User: The target is a PadR family transcriptional regulator from Actinomycetes, possibly one domain of it: MASIRLTRPTLEVLQVLLASTDDDPAWGLRICEEAALGSGTVYPILDRLTERGWIASQEEVVPHPGRPARRFYTLTGTGRKLAEEAVRSRLGQRGTPSPALGADA
The starting binder is an antibody Fv: VH: QVQLVQSGAEVKKPGASVKVSCKASGYTFTSYNIHWVRQAPGQGLEWMGYIVARTGKTKYHQNFKDRVTMTRDTSISTAYMELSRLRSDDTAVYYCARIRKDGRYDPFFEYWGQGTTVTVSS VL: DIVMSQSPSSLSASVGDRVTITCKSSQSVYLSYEGANFLAWYQQKPGKSPKLLIYWVSNLESGVPDRFSGSGSGTDFTLTISSLQPEDFATYYCQQAILIKTFGQGTKLEIK

The two are predicted to dock like this:
């Protein structure tokens, strides 16, 4: 099941993920800070996105000395298409409610 | 070399506003957020909030959200903090700060501006 | 907010002494999603900006002498200076860094 409720916080998280690059990968607190959202909001969204196959997570392969390995989040191929559509759809809407359908409808 | 240079000292009356600037150099300004921290005389450090340099999004500590405005001008690599309706207990040194450079987010403040003294007195 | 409480608030010590400063948080600064304790220590001398000493509980920032060490987890943390030097007389702050940053009230270390 790939559908996710496209709340405003979820769209903010997706926008951060879409803007991330291999040189500046997204991890949890960076996502929180960039989206200006609390951890109690962002991490459950990341869990749901992972569960629905929109994102995957990996531990940092070569952690910098003196700090713990971090968990990076990346959009899957399917997740990127869905995220791009969700963000484009919301930007094109004029007060329209969140889309009811996910990618695999 | 990363450097944060702040505007000079200010003397204000109660009820006025103050706007402190923080000019960044030595890095890509939009790659890191700017945090603001203040310190009243003889007191500890108080975090006020931050601005996302890339987008202009802000998050304010609850104690300041009704009186603080943080902005930035990416064309001159400068962040601003404006505090309105000043009271005598807003007398403090105001710092801008940036997290550690490590190629990744480390949420600890390695770089600090020199501080801007704001004195609020009648 | 996570309240950070330091002990002692001040102390007097002599050059060469071993000094221990504790920091307790009102909630765990361990974030299970990240598997890490978000705790740092800063040094501040009068009229100067704070200087980061230790990050991620126990890692020394570049240029910090190895007489400084940090330990702890969860809610209880310690900064230790193994052999106090004249330049170490300053105020020390702990900080939790889970999004909304909070600092301890400070520990002023004075020459005896």
């Amino acid at each position: 099941m790939a559908s996710i409720r496209l709340t405003r916080p979820t769209l903010e998280v997706l926008q951060v993920l879409l803007a991330s690059t291999d040189d500046d990968p997204a991890w949890g607190l960076r996502i929180c800070e960039e989206a200006a959202l609390g951890s109690g909001t962002v991490y459950p969204i990341l869990d749901r996105l992972t569960e629905r196959g929109w994102i995957a997570s990996q531990e940092e392969v070569v952690p910098h000395p003196g700090r713990p390995a971090r968990r990076f989040y990346t959009l899957t191929g399917t997740g990127r298409k869905l995220a791009e559509e969700a963000v484009r759809s919301r930007l094109g809407q004029r007060g329209t409610p969140s889309p009811a359908l996910g990618a695999d409808a | 070399q990363v450097q944060l240079v702040q505007s000079g000292a200010e003397v204000k009356k109660p009820g006025a506003s103050v706007k402190v600037s923080c000019k960044a150099s030595g890095y890509t300004f939009t790659s890191y957020n700017i945090h603001w921290v203040r310190q009243a005389p003889g007191q500890g450090l108080e975090w006020m909030g931050y601005i996302v340099a890339r987008t202009g999004k802000t998050k304010y500590h609850q104690n300041f959200k009704d009186r603080v405005t943080m902005t930035r001008d990416t064309s001159i690599s400068t962040a601003y903090m404006e505090l309105s309706r000043l009271r005598s207990d807003d007398t403090a040194v105001y710092y801008c700060a940036r997290i550690r450079k490590d190629g990744r987010y480390d949420p600890f403040f390695e770089y600090w501006g020199q501080g801007t003294t704001v004195t609020v007195s009648s | 907010d996570i309240v950070m409480s330091q002990s002692p608030s001040s102390l007097s010590a002599s050059v060469g002494d071993r000094v221990t400063i504790t920091c307790k948080s009102s909630q765990s600064v361990y974030l299970s999603y990240e598997g890490a304790n978000f705790l740092a220590w800063y040094q501040q001398k009068p009229g100067k900006s704070p200087k980061l000493l230790i990050y991620w509980v126990s890692n020394l920032e570049s240029g910090v002498p190895d007489r400084f060490s940090g330990s702890g987890s969860g809610t209880d943390f310690t900064l230790t200076i193994s052999s106090l030097q004249p330049e170490d007389f300053a105020t020390y702050y702990c900080q939790q860094a889970i999004l909304i940053k909070t600092f301890g009230q400070g520990t002023k270390l004075e020459i005896k």
Where is the site?

Model: The modelled site spans helices, loops and some strand, mixing charged and aromatic side chains. Structures and outcomes here are all computed, with no binder made or measured. Binder residues are marked HC (heavy chain) or LC (light chain), unmarked residues are the target's, and numbering runs sequentially along each chain.

User: Is binding worse or better with HC Val52Trp and LC Gly35Asp?

Model: Far worse, by prediction. The CDR-H2 tryptophan keeps contact with Glu34, hydrogen-bonds to it and reaches Arg30, but HC Asn33 and HC His35 each lose an interaction with Glu33. LC position 35 only grazes Pro68 either way. Either added bulk or added charge could be responsible.

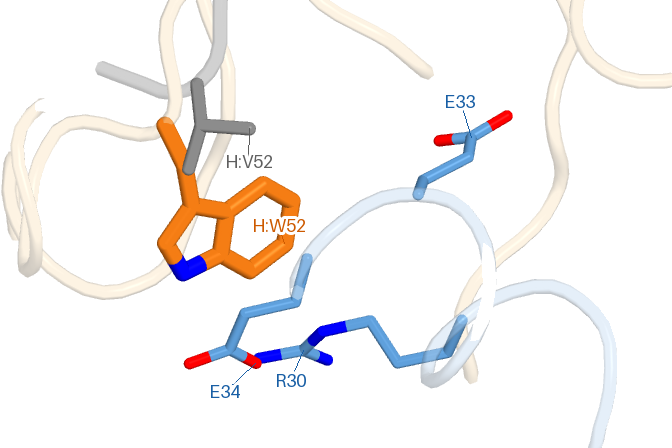
HC Val52Trp, with the old side chain gray, the new one orange, and target Arg30, Glu33 and Glu34 blue. In every panel, a dashed line is a polar contact in that particular model; only those that persist from model to model count as bonds in the text.

User: Does LC Ile98Gly strengthen the binder's hold?

Model: No, predicted binding stays roughly where it was. Neither residue contacts the target steadily from this CDR-L3 position, and Leu29 trades LC partners for HC Pro107. The start remains the running best.

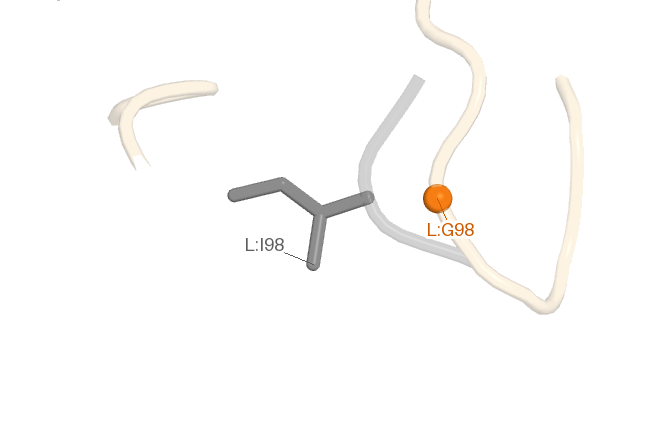
LC Ile98Gly, with no target residue close enough to draw.

User: Characterise the effect of HC Asp106Tyr.

Model: Unfavourable: predicted binding suffers. The CDR-H3 aspartate forms salt bridges with Arg67 and Arg70, whereas tyrosine finds no lasting partner. This basic patch apparently rewards negative charge.

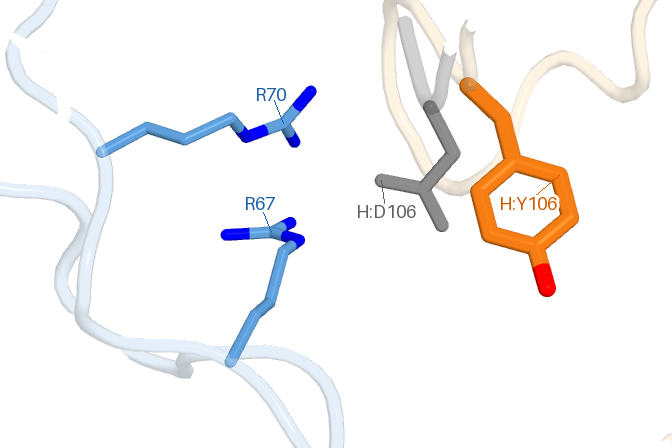
HC Asp106Tyr beside Arg67 and Arg70.

User: What does HC Ser31Asp do to affinity?

Model: It leaves predicted affinity about the same and is not kept. The CDR-H1 serine only brushes Arg30, and aspartate makes no stable contact. CDR-H3 loses bonds to Arg70 without evident cost.

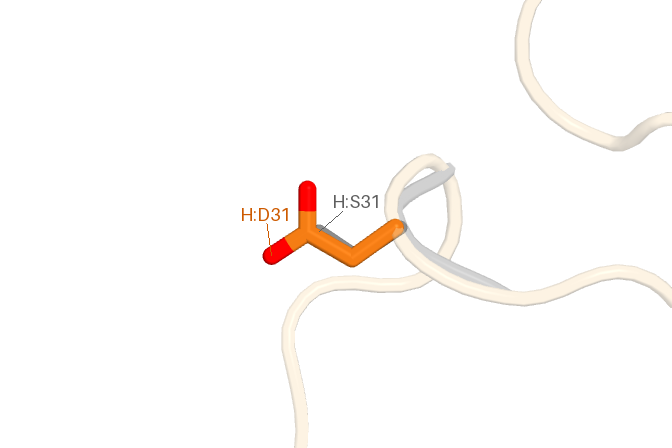
HC Ser31Asp, with no target residue within drawing range.

User: Does LC Tyr33Arg make the binder stick better?

Model: Yes, it improves predicted binding, and this mutant becomes the running best. In CDR-L1, arginine lies against Tyr43 as tyrosine did, but turns the hydrogen bond with Asp47 into a salt bridge. That charge pairing probably explains the gain.

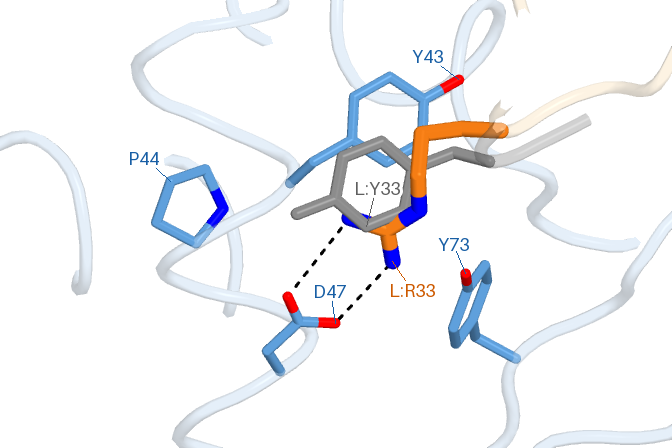
LC Tyr33Arg near Tyr43 and Asp47.

User: On that background, is binding worse or better with LC Ile98Gly?

Model: Neither; computed binding is essentially unchanged, so isoleucine stays. Both residues merely skim Leu29, suggesting that this side chain contributes little.

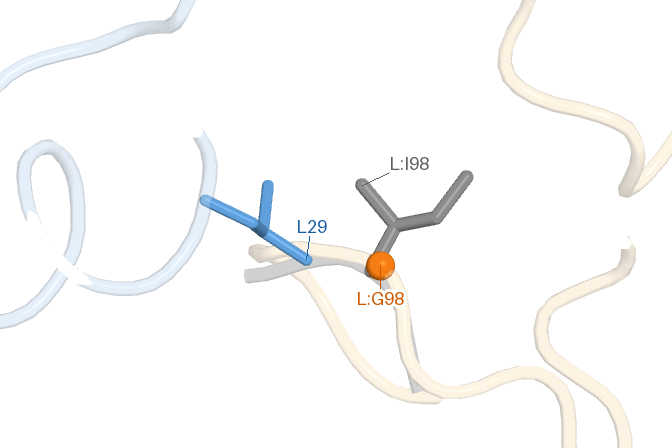
LC Ile98Gly beside Leu29.

User: Do HC Val52His and LC Gly35Trp strengthen the hold?

Model: No, predicted binding gets much weaker. Histidine still touches Glu34, and tryptophan newly reaches Glu59, Arg70 and Arg71, but HC Arg54 loses its salt bridge to Glu34. Both mutants enlarging these two positions fare badly, perhaps because bulk displaces neighbouring polar contacts.

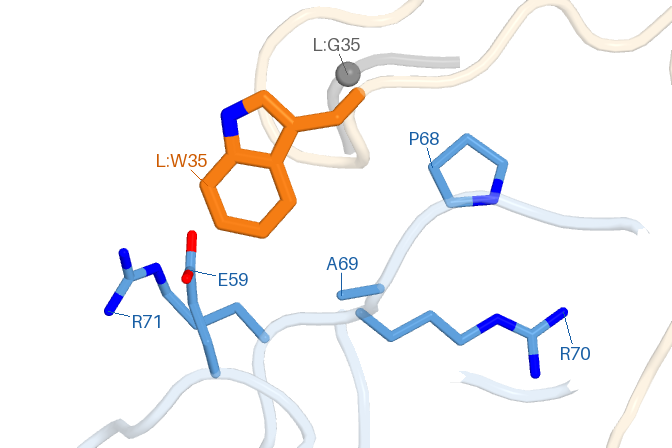
LC Gly35Trp near Glu59, Pro68, Arg70 and Arg71.

User: Characterise HC Lys59Phe together with LC Arg33Tyr.

Model: Unfavourable: modelled binding suffers. The CDR-H2 phenylalanine rests on Ala36, which lysine hardly reached, while tyrosine reduces the Asp47 salt bridge to a hydrogen bond. Undoing the earlier gain is the likely cause, though phenylalanine's own effect is unknown.

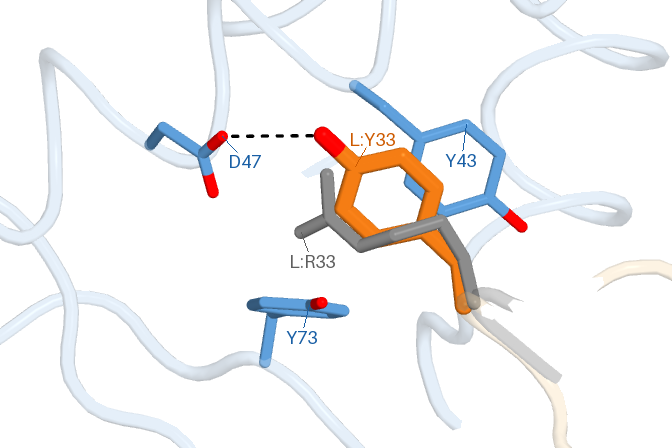
LC Arg33Tyr with Tyr43, Asp47 and Tyr73.

User: What do HC Asn33Ser and HC Tyr105Lys do to affinity?

Model: They raise predicted affinity, and both enter the running best. Serine in CDR-H1 keeps the hydrogen bond to Glu33 but drops that to Glu34. Lysine in CDR-H3 replaces a hydrogen bond to Asp24 with a salt bridge, despite the nearby positive Arg30. That pairing plausibly helps, but the substitutions' effects cannot be separated.

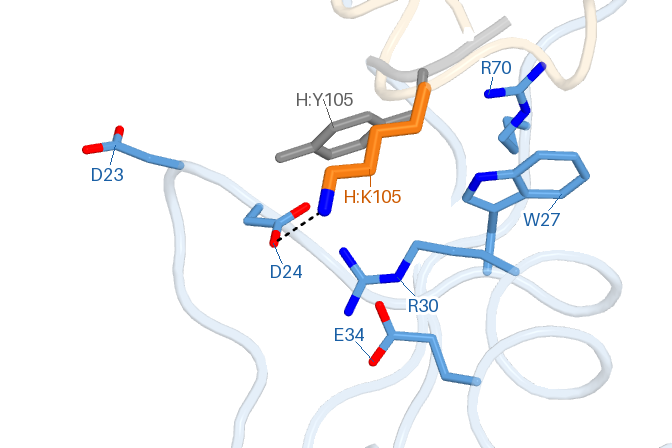
HC Tyr105Lys near Asp24, Trp27 and Arg30.

User: Is binding worse or better with LC Glu34Leu?

Model: Far worse in the prediction. The CDR-L1 glutamate sits against Trp27 and Tyr43 and hydrogen-bonds to the latter. Leucine touches Trp27 and Leu29 but cannot make that bond, so this spot seems to need more than hydrophobic contact.

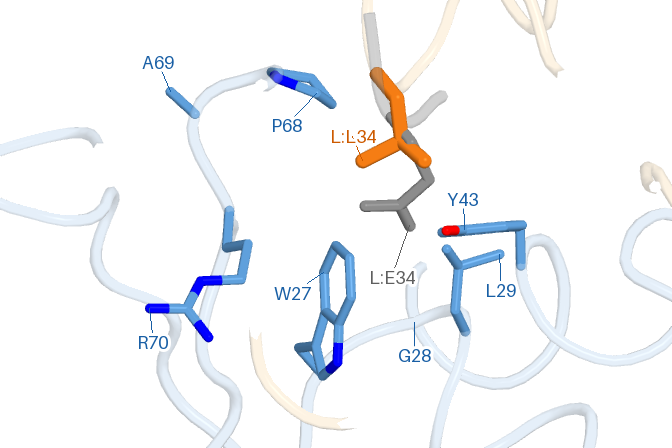
LC Glu34Leu among Trp27, Leu29 and Tyr43.

User: Do HC Lys57Asp, HC Ile99Leu, HC Lys105Phe and LC Arg33Ser strengthen the hold?

Model: No, computed binding gets far weaker. Salt bridges to Glu12, Asp24 and Asp47 vanish, and HC Asp57 puts a like charge near Glu12. Phenylalanine gains contact with Trp27 and Arg30, while HC position 99 stays peripheral. Lost charge complementarity probably dominates.

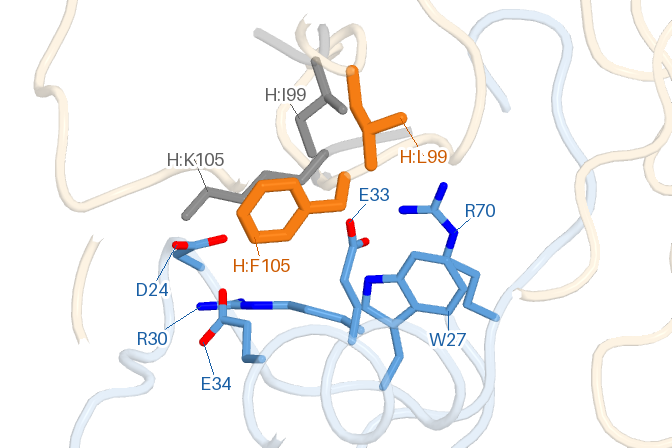
HC Lys105Phe and HC Ile99Leu with Asp24, Trp27, Arg30 and Glu33.

User: Characterise HC Lys105Tyr with LC Arg33Tyr.

Model: Unfavourable: binding is expected to suffer. The restored tyrosines lean on Arg30 and Tyr43 respectively, but the salt bridges to Asp24 and Asp47 are gone. Again, those aspartates appear to prefer positive partners.

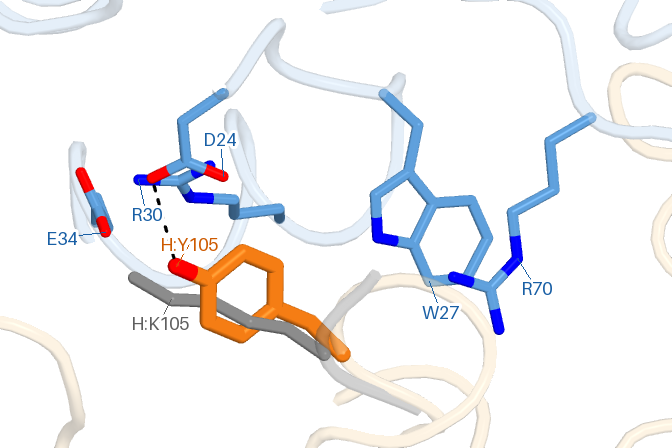
HC Lys105Tyr near Asp24 and Arg30.

User: What do HC Lys57Val, LC Arg33Tyr, LC Glu34His and LC Trp56Glu do to affinity?

Model: They sharply reduce predicted affinity. The new CDR-L2 glutamate pairs with Arg67 and Arg70, and histidine preserves a hydrogen bond to Tyr43. However, the bridges to Glu12 and Asp47 disappear, as does the LC Glu34 carboxylate. No single substitution can take the blame.

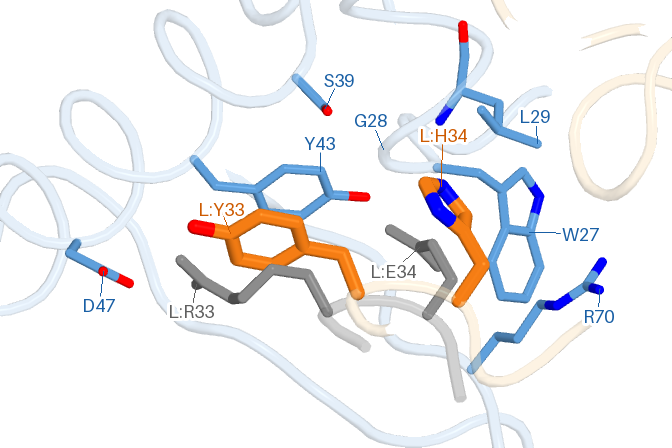
LC Glu34His and LC Arg33Tyr near Leu29, Tyr43 and Asp47.

User: Does LC Glu34Phe make the binder stick better?

Model: No, it makes modelled binding much worse. The ring contacts Leu29 and Tyr43, giving up Trp27 and the hydrogen bond to Tyr43. Taken with leucine and histidine, this suggests that glutamate's carboxylate matters.

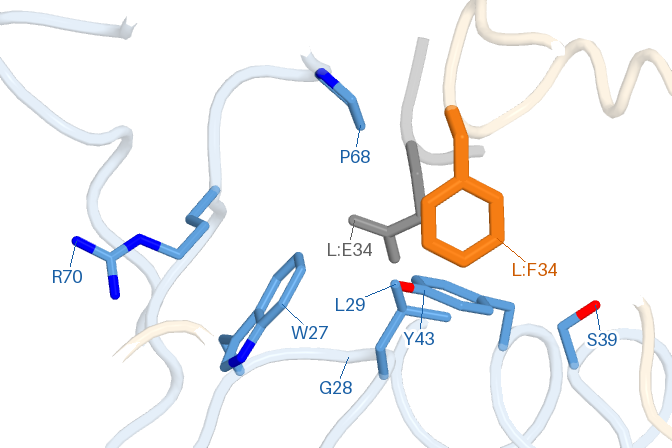
LC Glu34Phe among Trp27, Leu29 and Tyr43.

User: Is binding worse or better with LC Leu31Ile?

Model: Neither; predicted binding barely moves, and the running best stands. This CDR-L1 isoleucine fits more closely against Leu29, but CDR-H3 loses bonds to Arg67 and Arg70, possibly cancelling any benefit.

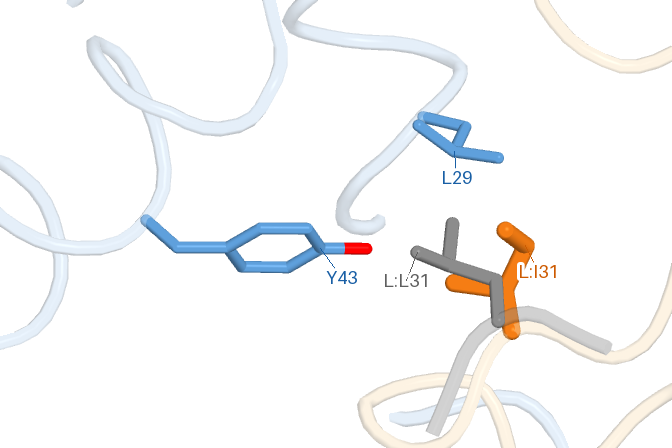
LC Leu31Ile beside Leu29 and Tyr43.

User: Do HC Ile99Val, HC Arg104Tyr, LC Leu31Ile and LC Asn59Thr strengthen the hold?

Model: Yes, they strengthen predicted binding, and all are carried forward. HC Tyr104 retains contact with Pro25 and Phe72, adds a hydrogen bond to Glu60 and removes positive charge near Arg70. LC Thr59, in CDR-L2, shifts a hydrogen bond from the backbone of Pro65 to that of Gly66, which it also nestles against. The other two hardly meet the target, so tyrosine and threonine are likelier contributors, though neither is isolated.

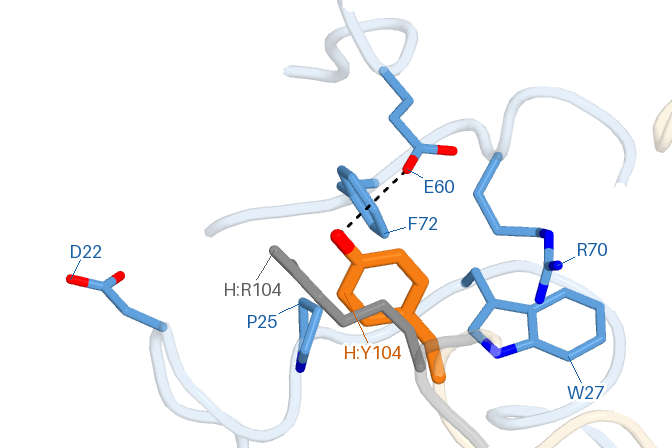
HC Arg104Tyr with Pro25, Glu60, Arg70 and Phe72.

User: Characterise HC Lys57Glu, HC Gly103Tyr, LC Glu34Leu and LC Leu99Phe together.

Model: Strongly unfavourable: predicted binding suffers badly. HC Glu57 faces Glu12 with a like charge, and LC Leu34 forfeits hydrogen bonds to Tyr43 and the Gly28 backbone. Tyrosine reaches Pro25 and Phe72, and LC position 99 moves from Cys32 and Glu33 to Leu37 and Gly38, apparently without compensating.

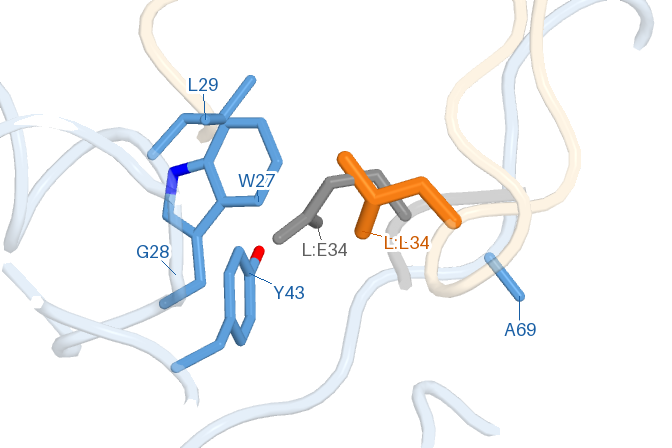
LC Glu34Leu near Trp27, Gly28 and Tyr43.

User: Which design is best overall?

Model: The mutant carrying HC Asn33Ser, HC Ile99Val, HC Arg104Tyr, HC Tyr105Lys, LC Leu31Ile, LC Tyr33Arg and LC Asn59Thr. Its interface is confidently modelled, and its predicted binding is far better than the start's: VH: QVQLVQSGAEVKKPGASVKVSCKASGYTFTSYSIHWVRQAPGQGLEWMGYIVARTGKTKYHQNFKDRVTMTRDTSISTAYMELSRLRSDDTAVYYCARVRKDGYKDPFFEYWGQGTTVTVSS VL: DIVMSQSPSSLSASVGDRVTITCKSSQSVYISREGANFLAWYQQKPGKSPKLLIYWVSTLESGVPDRFSGSGSGTDFTLTISSLQPEDFATYYCQQAILIKTFGQGTKLEIK

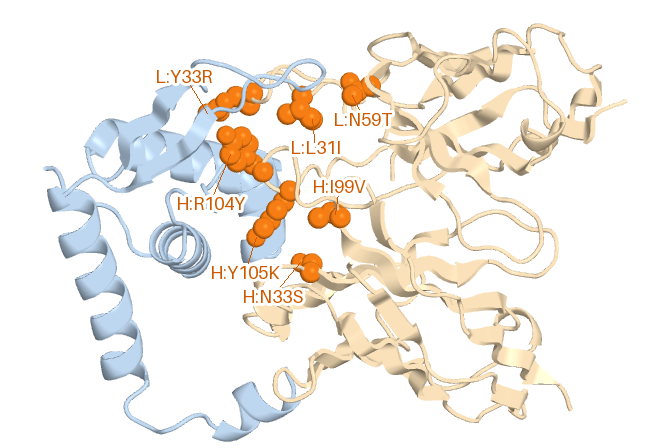
The final complex, with the target pale blue, the binder pale orange and side chains differing from the start as orange spheres.

User: What does this target want from a binder?

Model: The predictions favour matched charges: LC Arg33 at Asp47, HC Lys105 at Asp24, HC Lys57 at Glu12, HC Arg54 at Glu34 and HC Asp106 at Arg70. They also favour LC Glu34 hydrogen-bonding to Tyr43 and the Gly28 backbone. Single substitutions support LC Arg33, LC Glu34 and HC Asp106; the rest is inferred from combinations or contacts.

Around these, polar HC Ser33, HC His35 and HC Tyr50 hold Glu33. Aromatic HC Tyr104 covers Pro25 and Phe72, LC Phe38 covers Trp27 and Leu29, and LC Trp56 covers Arg67 and Pro68.

The predictions disfavour hydrophobic replacements for LC Glu34 or HC Asp106 and, less certainly, acids at HC position 57 or enlarging HC Val52 and LC Gly35 together. Extra packing seldom appears to repay a lost charge pair.